Researcher: The target is pyridoxine/pyridoxamine 5'-phosphate oxidase from Saprospiraceae.

Target sequence: MNFLLESTVLADPINQFGLWLQEAYDAGDKMANTMVLSTVDAENIPSSRIVLLKDAHQNGFTFFTNYNSNKAKSLNQNKYASLLFFWKDLERQVMVVGKVNKLSKEESAAYFDTRPRDSQLASWASNQSEVIADRDQLDASFFYYQKKFETVAHIPMPDHWGGYILVPSSIEFWQGRENRLNDRLLFTSEDGKWILNRLSP

Starting nanobody, numbered sequentially along the chain: QVQLVESGGGLVQAGGSLRLSCAASGFEVYRNIMYWYRQAPGKEREWVAAIWSIVGITEYADSVKGRFTISRDNAKNTVYLQMNSLKPEDTAVYYCYVYDRKSYWGQGTQVTVSA

Folding the sequences together gives this model.
């Protein structure tokens, strides 16, 4: 169906990623911005979870989470992470590797404003990855904040919630092909420029 | 230098339509998330709509879903807000916003919806 060729790939891998993400949405994947974030803790133990891409722009890939979560704790100890996108119906994968930095409160607040109201309330109610007594405790916390903000049109961003940007050092595009002769194009960042190489399948 | 200039506001009767424009300079609109906010008198500024940078995914506040449409024209470096089925509650100053290393706001354009 699709070929991934050095001669036709966009020179800027962020733009190339944007093209592939758009094609995934156009093919009907409503959750095409879903990605696996992999982190490594201080004991060199990897862990992974699904997060949502907020945007991909010239400075990197952004996502948002609870700063007290296990993934955020790992990022405080080891700033390297990977992002994996998989678009099954298109037989495509993108792997992004790089360093993660926190976003400013201003940028994080703008994204928080776009979240559905119930998601905003959940951000206040949740201490993600922490042990809680039971489900009832979580439900009670959510209802508490629902009531607290009941008449408030603009829910402010909680201090423990915010964004990260992964600044890529490499971006690999993978296109499935017949006979497992898959196309693999790796962009590596060197001194502010992208170097493109084809990898063996 | 980043600048955002809104236009297209005005007075309209309930049920009417307006199209706001946000002309951008100093950056390309498709490279950043572009936002519309609004601020009614005596109230806090609230988010209305957003369009993602490269892919162009659109998101809307619940109060405007199905009535408002954000779009952009990359060749004109302009973001639009098509506002249909306007209600008196939509009366506000509408602002275009972008974060590009820091926050940039337009001057705003007044939308007034009479009953």
């Amino acid at each position: 169906m699709n070929f991934l060729l050095e001669s036709t790939v966009l020179a800027d891998p962020i733009n190339q990623f944007g093209l592939w993400l758009q094609e995934a949405y156009d093919a009907g994947d409503k959750m095409a911005n879903t990605m696996v974030l992999s982190t490594v803790d201080a004991e060199n133990i990897p862990s992974s979870r699904i997060v949502l891409l907020k945007d991909a722009h010239q400075n990197g890939f952004t996502f948002f989470t609870n700063y007290n979560s296990n993934k955020a704790k790992s990022l405080n100890q080891n700033k390297y992470a990977s992002l994996l996108f998989f678009w099954k119906d298109l037989e495509r994968q993108v792997m992004v590797v790089g360093k993660v930095n926190k976003l400013s409160k201003e940028e994080s607040a703008a994204y928080f404003d776009t979240r559905p109201r119930d998601s905003q309330l959940a951000s206040w109610a949740s201490n993600q990855s922490e042990v809680i007594a039971d489900r009832d405790q979580l439900d009670a916390s959510f209802f508490y904040y629902q009531k607290k903000f009941e008449t408030v049109a603009h829910i402010p961003m909680p201090d423990h919630w915010g964004g990260y940007i992964l600044v890529p050092s490499s971006i690999e595009f993978w296109q499935g092909r017949e006979n497992r002769l898959n196309d693999r194009l790796l962009f590596t960042s060197e001194d502010g420029k992208w170097i493109l190489n084809r990898l063996s399948p | 230098q980043v600048q955002l200039v809104e236009s297209g506001g005005g007075l309209v009767q309930a049920g009417g339509s307006l199209r706001l424009s946000c002309a951008a300079s100093g950056f390309e609109v498709y490279r950043n998330i572009m936002y519309w906010y609004r601020q009614a008198p005596g109230k806090e500024r609230e988010w209305v709509a957003a369009i993602w940078s490269i892919v162009g995914i659109t998101e809307y506040a619940d109060s405007v879903k199905g009535r408002f449409t954000i779009s952009r024209d990359n060749a004109k470096n302009t973001v639009y807000l098509q506002m249909n089925s306007l209600k008196p509650e939509d009366t506000a100053v509408y602002y275009c916003y972008v974060y590009d290393r820091k926050s940039y706001w337009g001057q705003g354009t007044q939308v007034t919806v009479s009953a």

Modeller: Structures and outcomes alike are computed, with every effect judged from a predicted interface and nothing measured in a lab.

Researcher: What do S53P in CDR2 and Y99K in CDR3 do?

Modeller: The variant ranks far lower than the starting design. Binder S53 hydrogen-bonds to target D55 and A56, while binder Y99 hydrogen-bonds to target S104 and rests against E106 and E107. Proline lacks a backbone NH and may disrupt the loop, but no reliable pose emerges to show this.

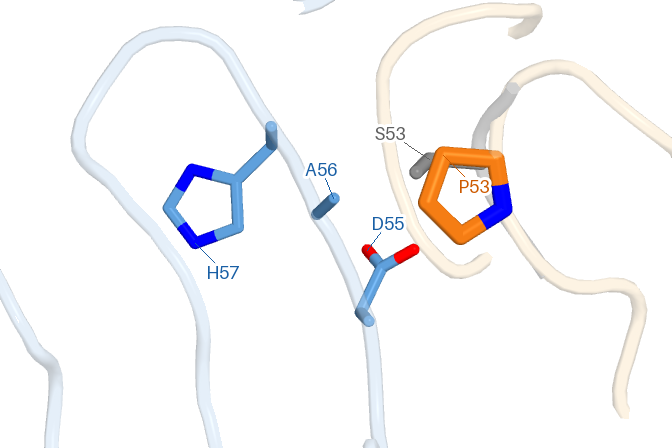
S53P is overlaid on the starting pose near target D55, A56 and H57, with old side chains gray, new ones orange and target residues blue. Only one of the repeated predictions is pictured each time, with dashes for its possible hydrogen bonds; some don't hold up in repeat predictions, and the text doesn't count them.

Researcher: How about R31Y, W52S, I57F and S103R?

Modeller: Together they score far below the start. Binder Y31 gains a hydrogen bond to target D12, F57 reaches target L21, and R103 meets target E106. However, binder W52 lies against target N33, L53, K54 and D55, and serine only grazes the last two. Losing that ring may outweigh the gains.

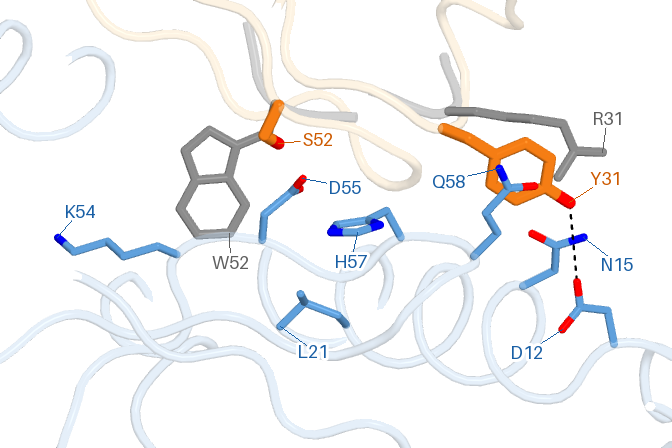
R31Y and W52S are shown with target D12, K54, D55 and Q58.

Researcher: And W52T with I54Y, both in CDR2?

Modeller: That design is predicted to bind more weakly. Threonine again leaves little contact with target K54 and D55. Binder Y54 keeps target I14 and trades G18 for N15, A56 and H57, while binder S53 loses its bond to target A56. Either swap could be responsible.

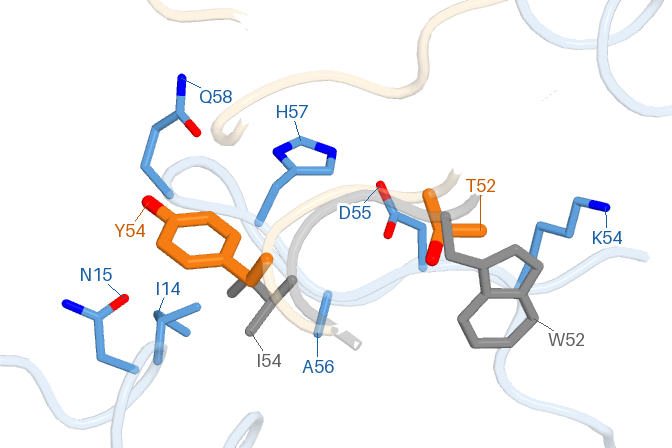
I54Y and W52T are shown with target I14, N15, K54 and D55.

Researcher: What about Y35V in CDR1 with K102H in CDR3?

Modeller: Expect a much weaker binder. Binder Y35 covers target helix residues A110 and T114, whereas K102 hardly reaches target E106. That makes the lost tyrosine the likelier cause, though the variant's placement is too uncertain to tell.

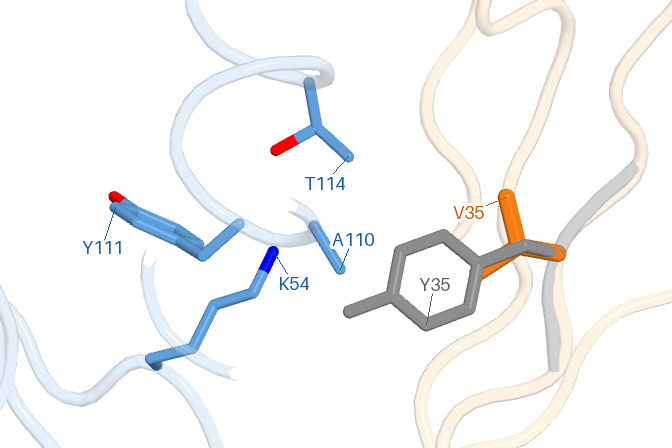
Y35V is overlaid on the starting pose near target A110 and T114.

Researcher: Suppose the pair is Y35R and I54V?

Modeller: It ranks far lower. Binder R35 keeps target A110 but loses T114, and V54 only brushes target I14 and G18, where isoleucine sits snugly. A new backbone bond from binder S103 to target E106 apparently cannot offset the thinner packing.

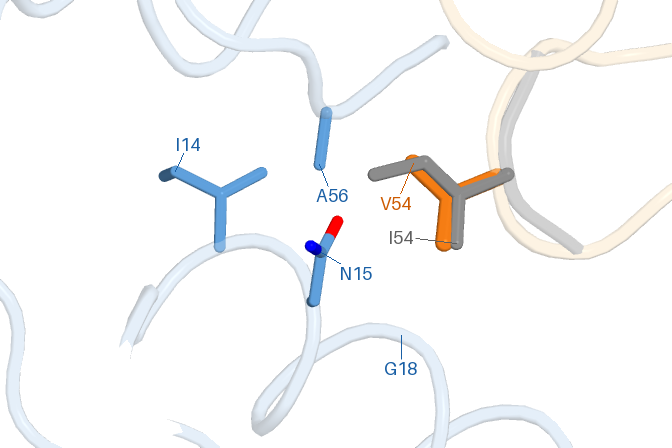
I54V is shown with target I14, N15, G18 and A56.

Researcher: Next, Y35F and Y99M?

Modeller: Predicted binding is much weaker. Binder F35 still covers target A110 and T114. M99 gives up the hydrogen bond to target S104 and lies against E107, A110 and Y111, while binder I33 loses target D55. Both tyrosine hydroxyls disappear at once, so their roles cannot be separated.

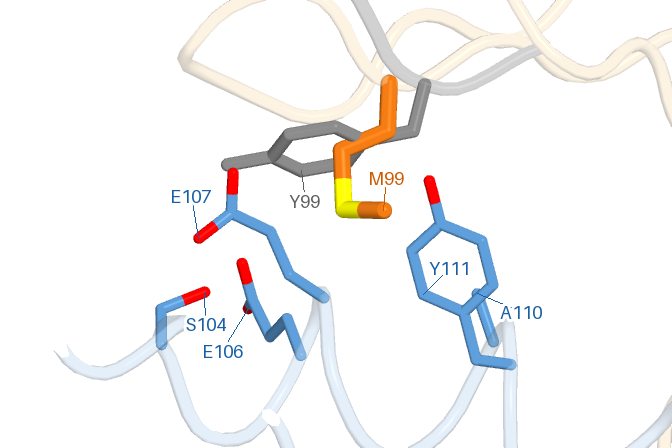
Y99M is shown with target S104, E106, E107, A110 and Y111.

Researcher: What happens with I33E, I54H, V55S and K102H?

Modeller: They score far below the start, which remains the incumbent. Binder E33 forms a salt bridge with target K54 but sits near the like-charged D55. H54 hydrogen-bonds to target N15, and H102 makes no lasting contact. Binder S55 retains only G18 of the target helix patch G18, L21, Q22 and Y25. Charge repulsion and lost hydrophobic cover are plausible costs.

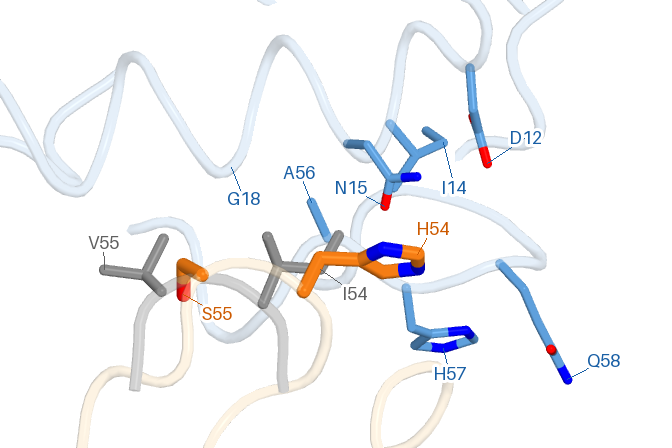
I54H and V55S are shown with target I14, N15, G18 and H57.

Researcher: How do R31N and W52F fare?

Modeller: This pair is predicted to bind more tightly and becomes the incumbent. Binder N31 settles against target Q58, which arginine only skims. F52 keeps target K54 and D55, exchanging N33 and L53 for Y111. A smaller aromatic ring may fit better here, although the swaps share the credit.

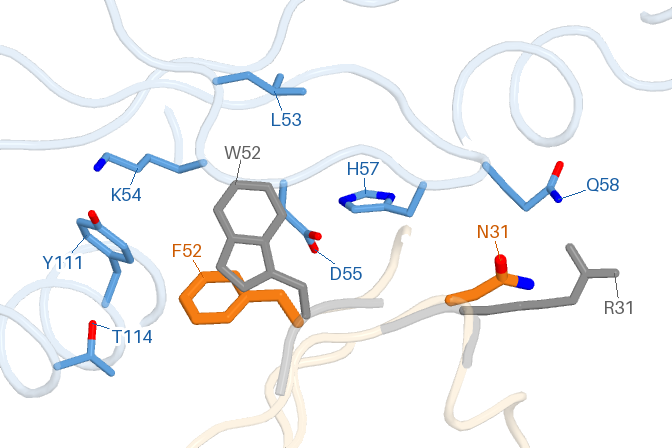
W52F and R31N are shown with target K54, D55, Q58 and Y111.

Researcher: On that background, what of I33A, S53A, V55L and I57R?

Modeller: The design ranks higher, and all four carry forward. Binder L55 spans target G18, L21, Q22 and Y25, where the incumbent's valine reaches only L21 and Y25. R57 leaves target Y25 to hydrogen-bond with the K54 backbone. Binder A53 loses its side-chain bond to target D55 but keeps the backbone one and touches H57, while A33 largely withdraws from D55. Binder I54 shifts toward target L21 and D55. Fuller helix coverage may help, but no swap is isolated.

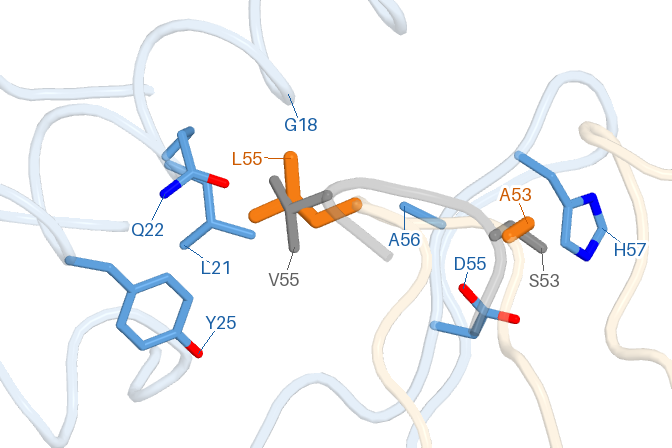
V55L and S53A are shown with target L21, Q22, Y25 and D55.

Researcher: And Y30S with N32H, in CDR1?

Modeller: They score above the incumbent, and both stay. Neither position touches the target consistently before or after, so the contacts do not explain the gain.

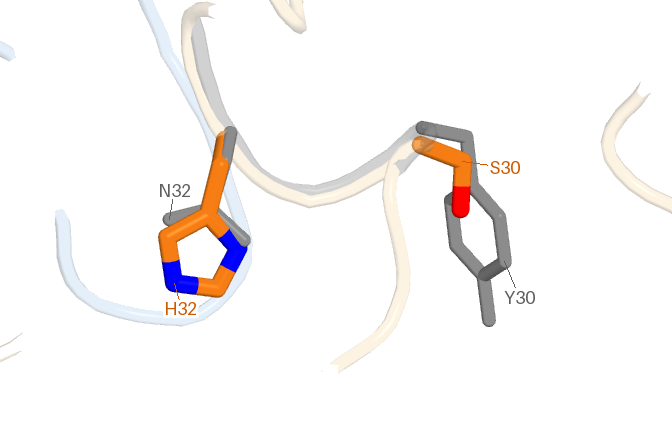
Y30S and N32H are shown, with no target residue close enough to draw.

Researcher: What comes of F52L, A53K, R57G and Y99G?

Modeller: The result is expected to be a far weaker binder, and it has no dependable pose. This step removes the binder's ring against target D55 and Y111, its arginine bond to the K54 backbone and its tyrosine bond to S104. It also puts a long lysine where alanine meets target H57. Any of these could contribute.

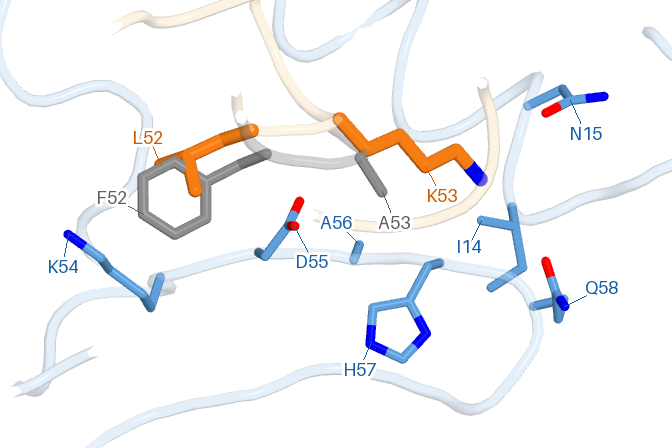
A53K and F52L are overlaid near target K54, D55, A56 and H57.

Researcher: How about A33H with Y35L?

Modeller: That step ranks far lower. Binder H33 adds target A110 to alanine's contact with Y111, but L35 loses target T114. New hydrogen bonds from binder N31 and S103 to target Q58 and E106 do not rescue it. Replacing Y35 again looks costly, though histidine may share the blame.

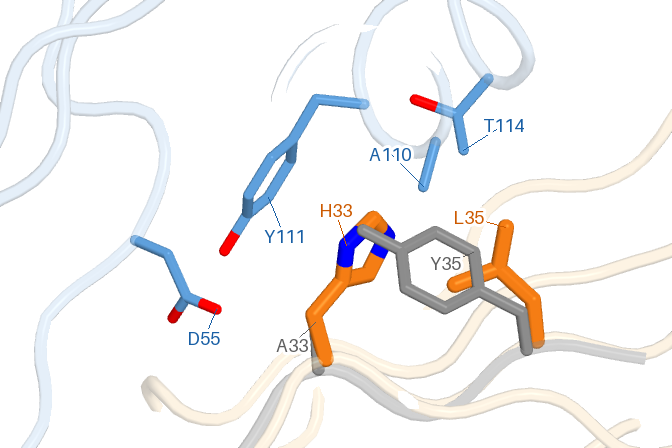
A33H and Y35L are shown with target A110, Y111 and T114.

Researcher: And I54L with Y99N?

Modeller: It scores level with the incumbent, which stays. Binder L54 preserves isoleucine's contacts with target F17, L21, D55 and A56, including the backbone bond, and adds L53. N99 keeps only target E107, and binder A33 loses Y111. The bond to target S104 therefore seems dispensable here, unless leucine compensates.

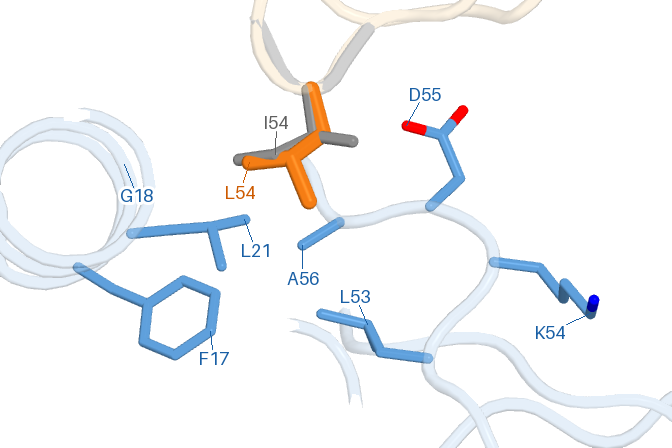
I54L is shown with target F17, L21, L53, D55 and A56.

Researcher: What do F52E and L55A do?

Modeller: They are predicted to bind far more weakly. Binder E52 pairs with target K54 but lies beside the negative D55 and loses Y111. A55 merely grazes target Q22, and binder R57 loses its bond to the target backbone. As with I33E, the salt bridge may not repay the repulsion and lost packing.

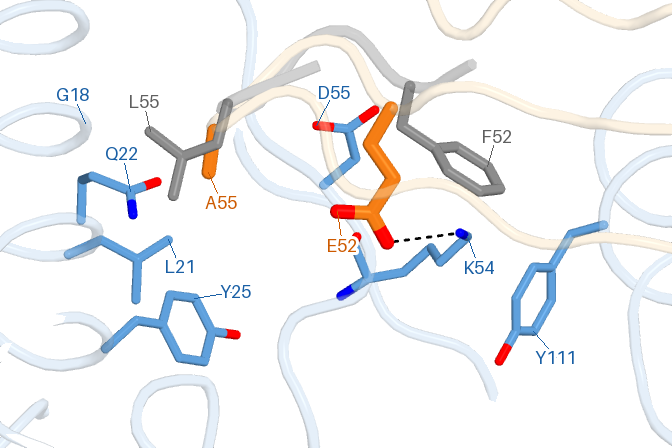
F52E and L55A are shown with target Q22, K54, D55 and Y111.

Researcher: And Y35V, F52G, L55Q and K102L?

Modeller: The variant scores far below the incumbent and cannot be placed with confidence. Binder K102 has little contact to lose, but the other swaps remove the rings facing target T114 and Y111 and put a polar group where leucine covers target L21 and Y25. Those losses probably add up.

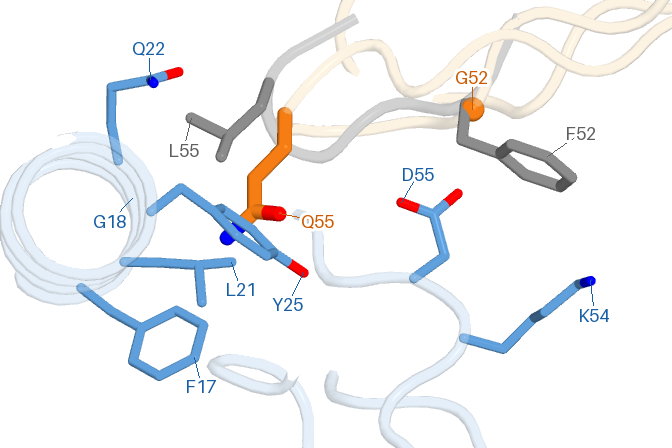
L55Q and F52G are overlaid on the incumbent's pose near target L21, Y25, K54 and D55.

Researcher: Which design comes out best overall?

Modeller: The one carrying Y30S, R31N, N32H, I33A, W52F, S53A, V55L and I57R. It ranks far higher than the start and has a confidently predicted interface.

Final sequence: QVQLVESGGGLVQAGGSLRLSCAASGFEVSNHAMYWYRQAPGKEREWVAAIFAILGRTEYADSVKGRFTISRDNAKNTVYLQMNSLKPEDTAVYYCYVYDRKSYWGQGTQVTVSA

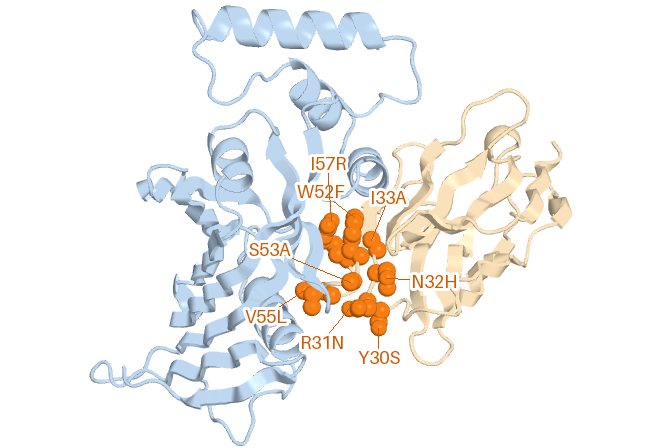
The whole final complex shows the target in pale blue, the binder in pale orange and the changed side chains as orange spheres.

Researcher: So what does this target want from a binder?

Modeller: The predictions favor an aromatic ring at binder 52, with phenylalanine meeting target D55 and Y111, and sizeable aliphatic side chains at 54 and 55, covering the target helix from F17 to Y25. The best design pairs these with small alanines at 33 and 53, backbone bonds from 53 and 54 to target D55, and an arginine at 57 reaching the target K54 backbone.

On the other target helix, the predictions favor keeping binder Y35 against A110 and T114, since every design replacing it ranks far lower, even with phenylalanine. Binder Y37, W47 and Y97 also line that helix but are never varied, while Y99 appears replaceable in at least one setting.

Avoid acidic side chains beside target D55, non-aromatic residues at binder 52, and small or polar ones at 55. Because the swaps always come in groups, these preferences are inferences about predicted binding.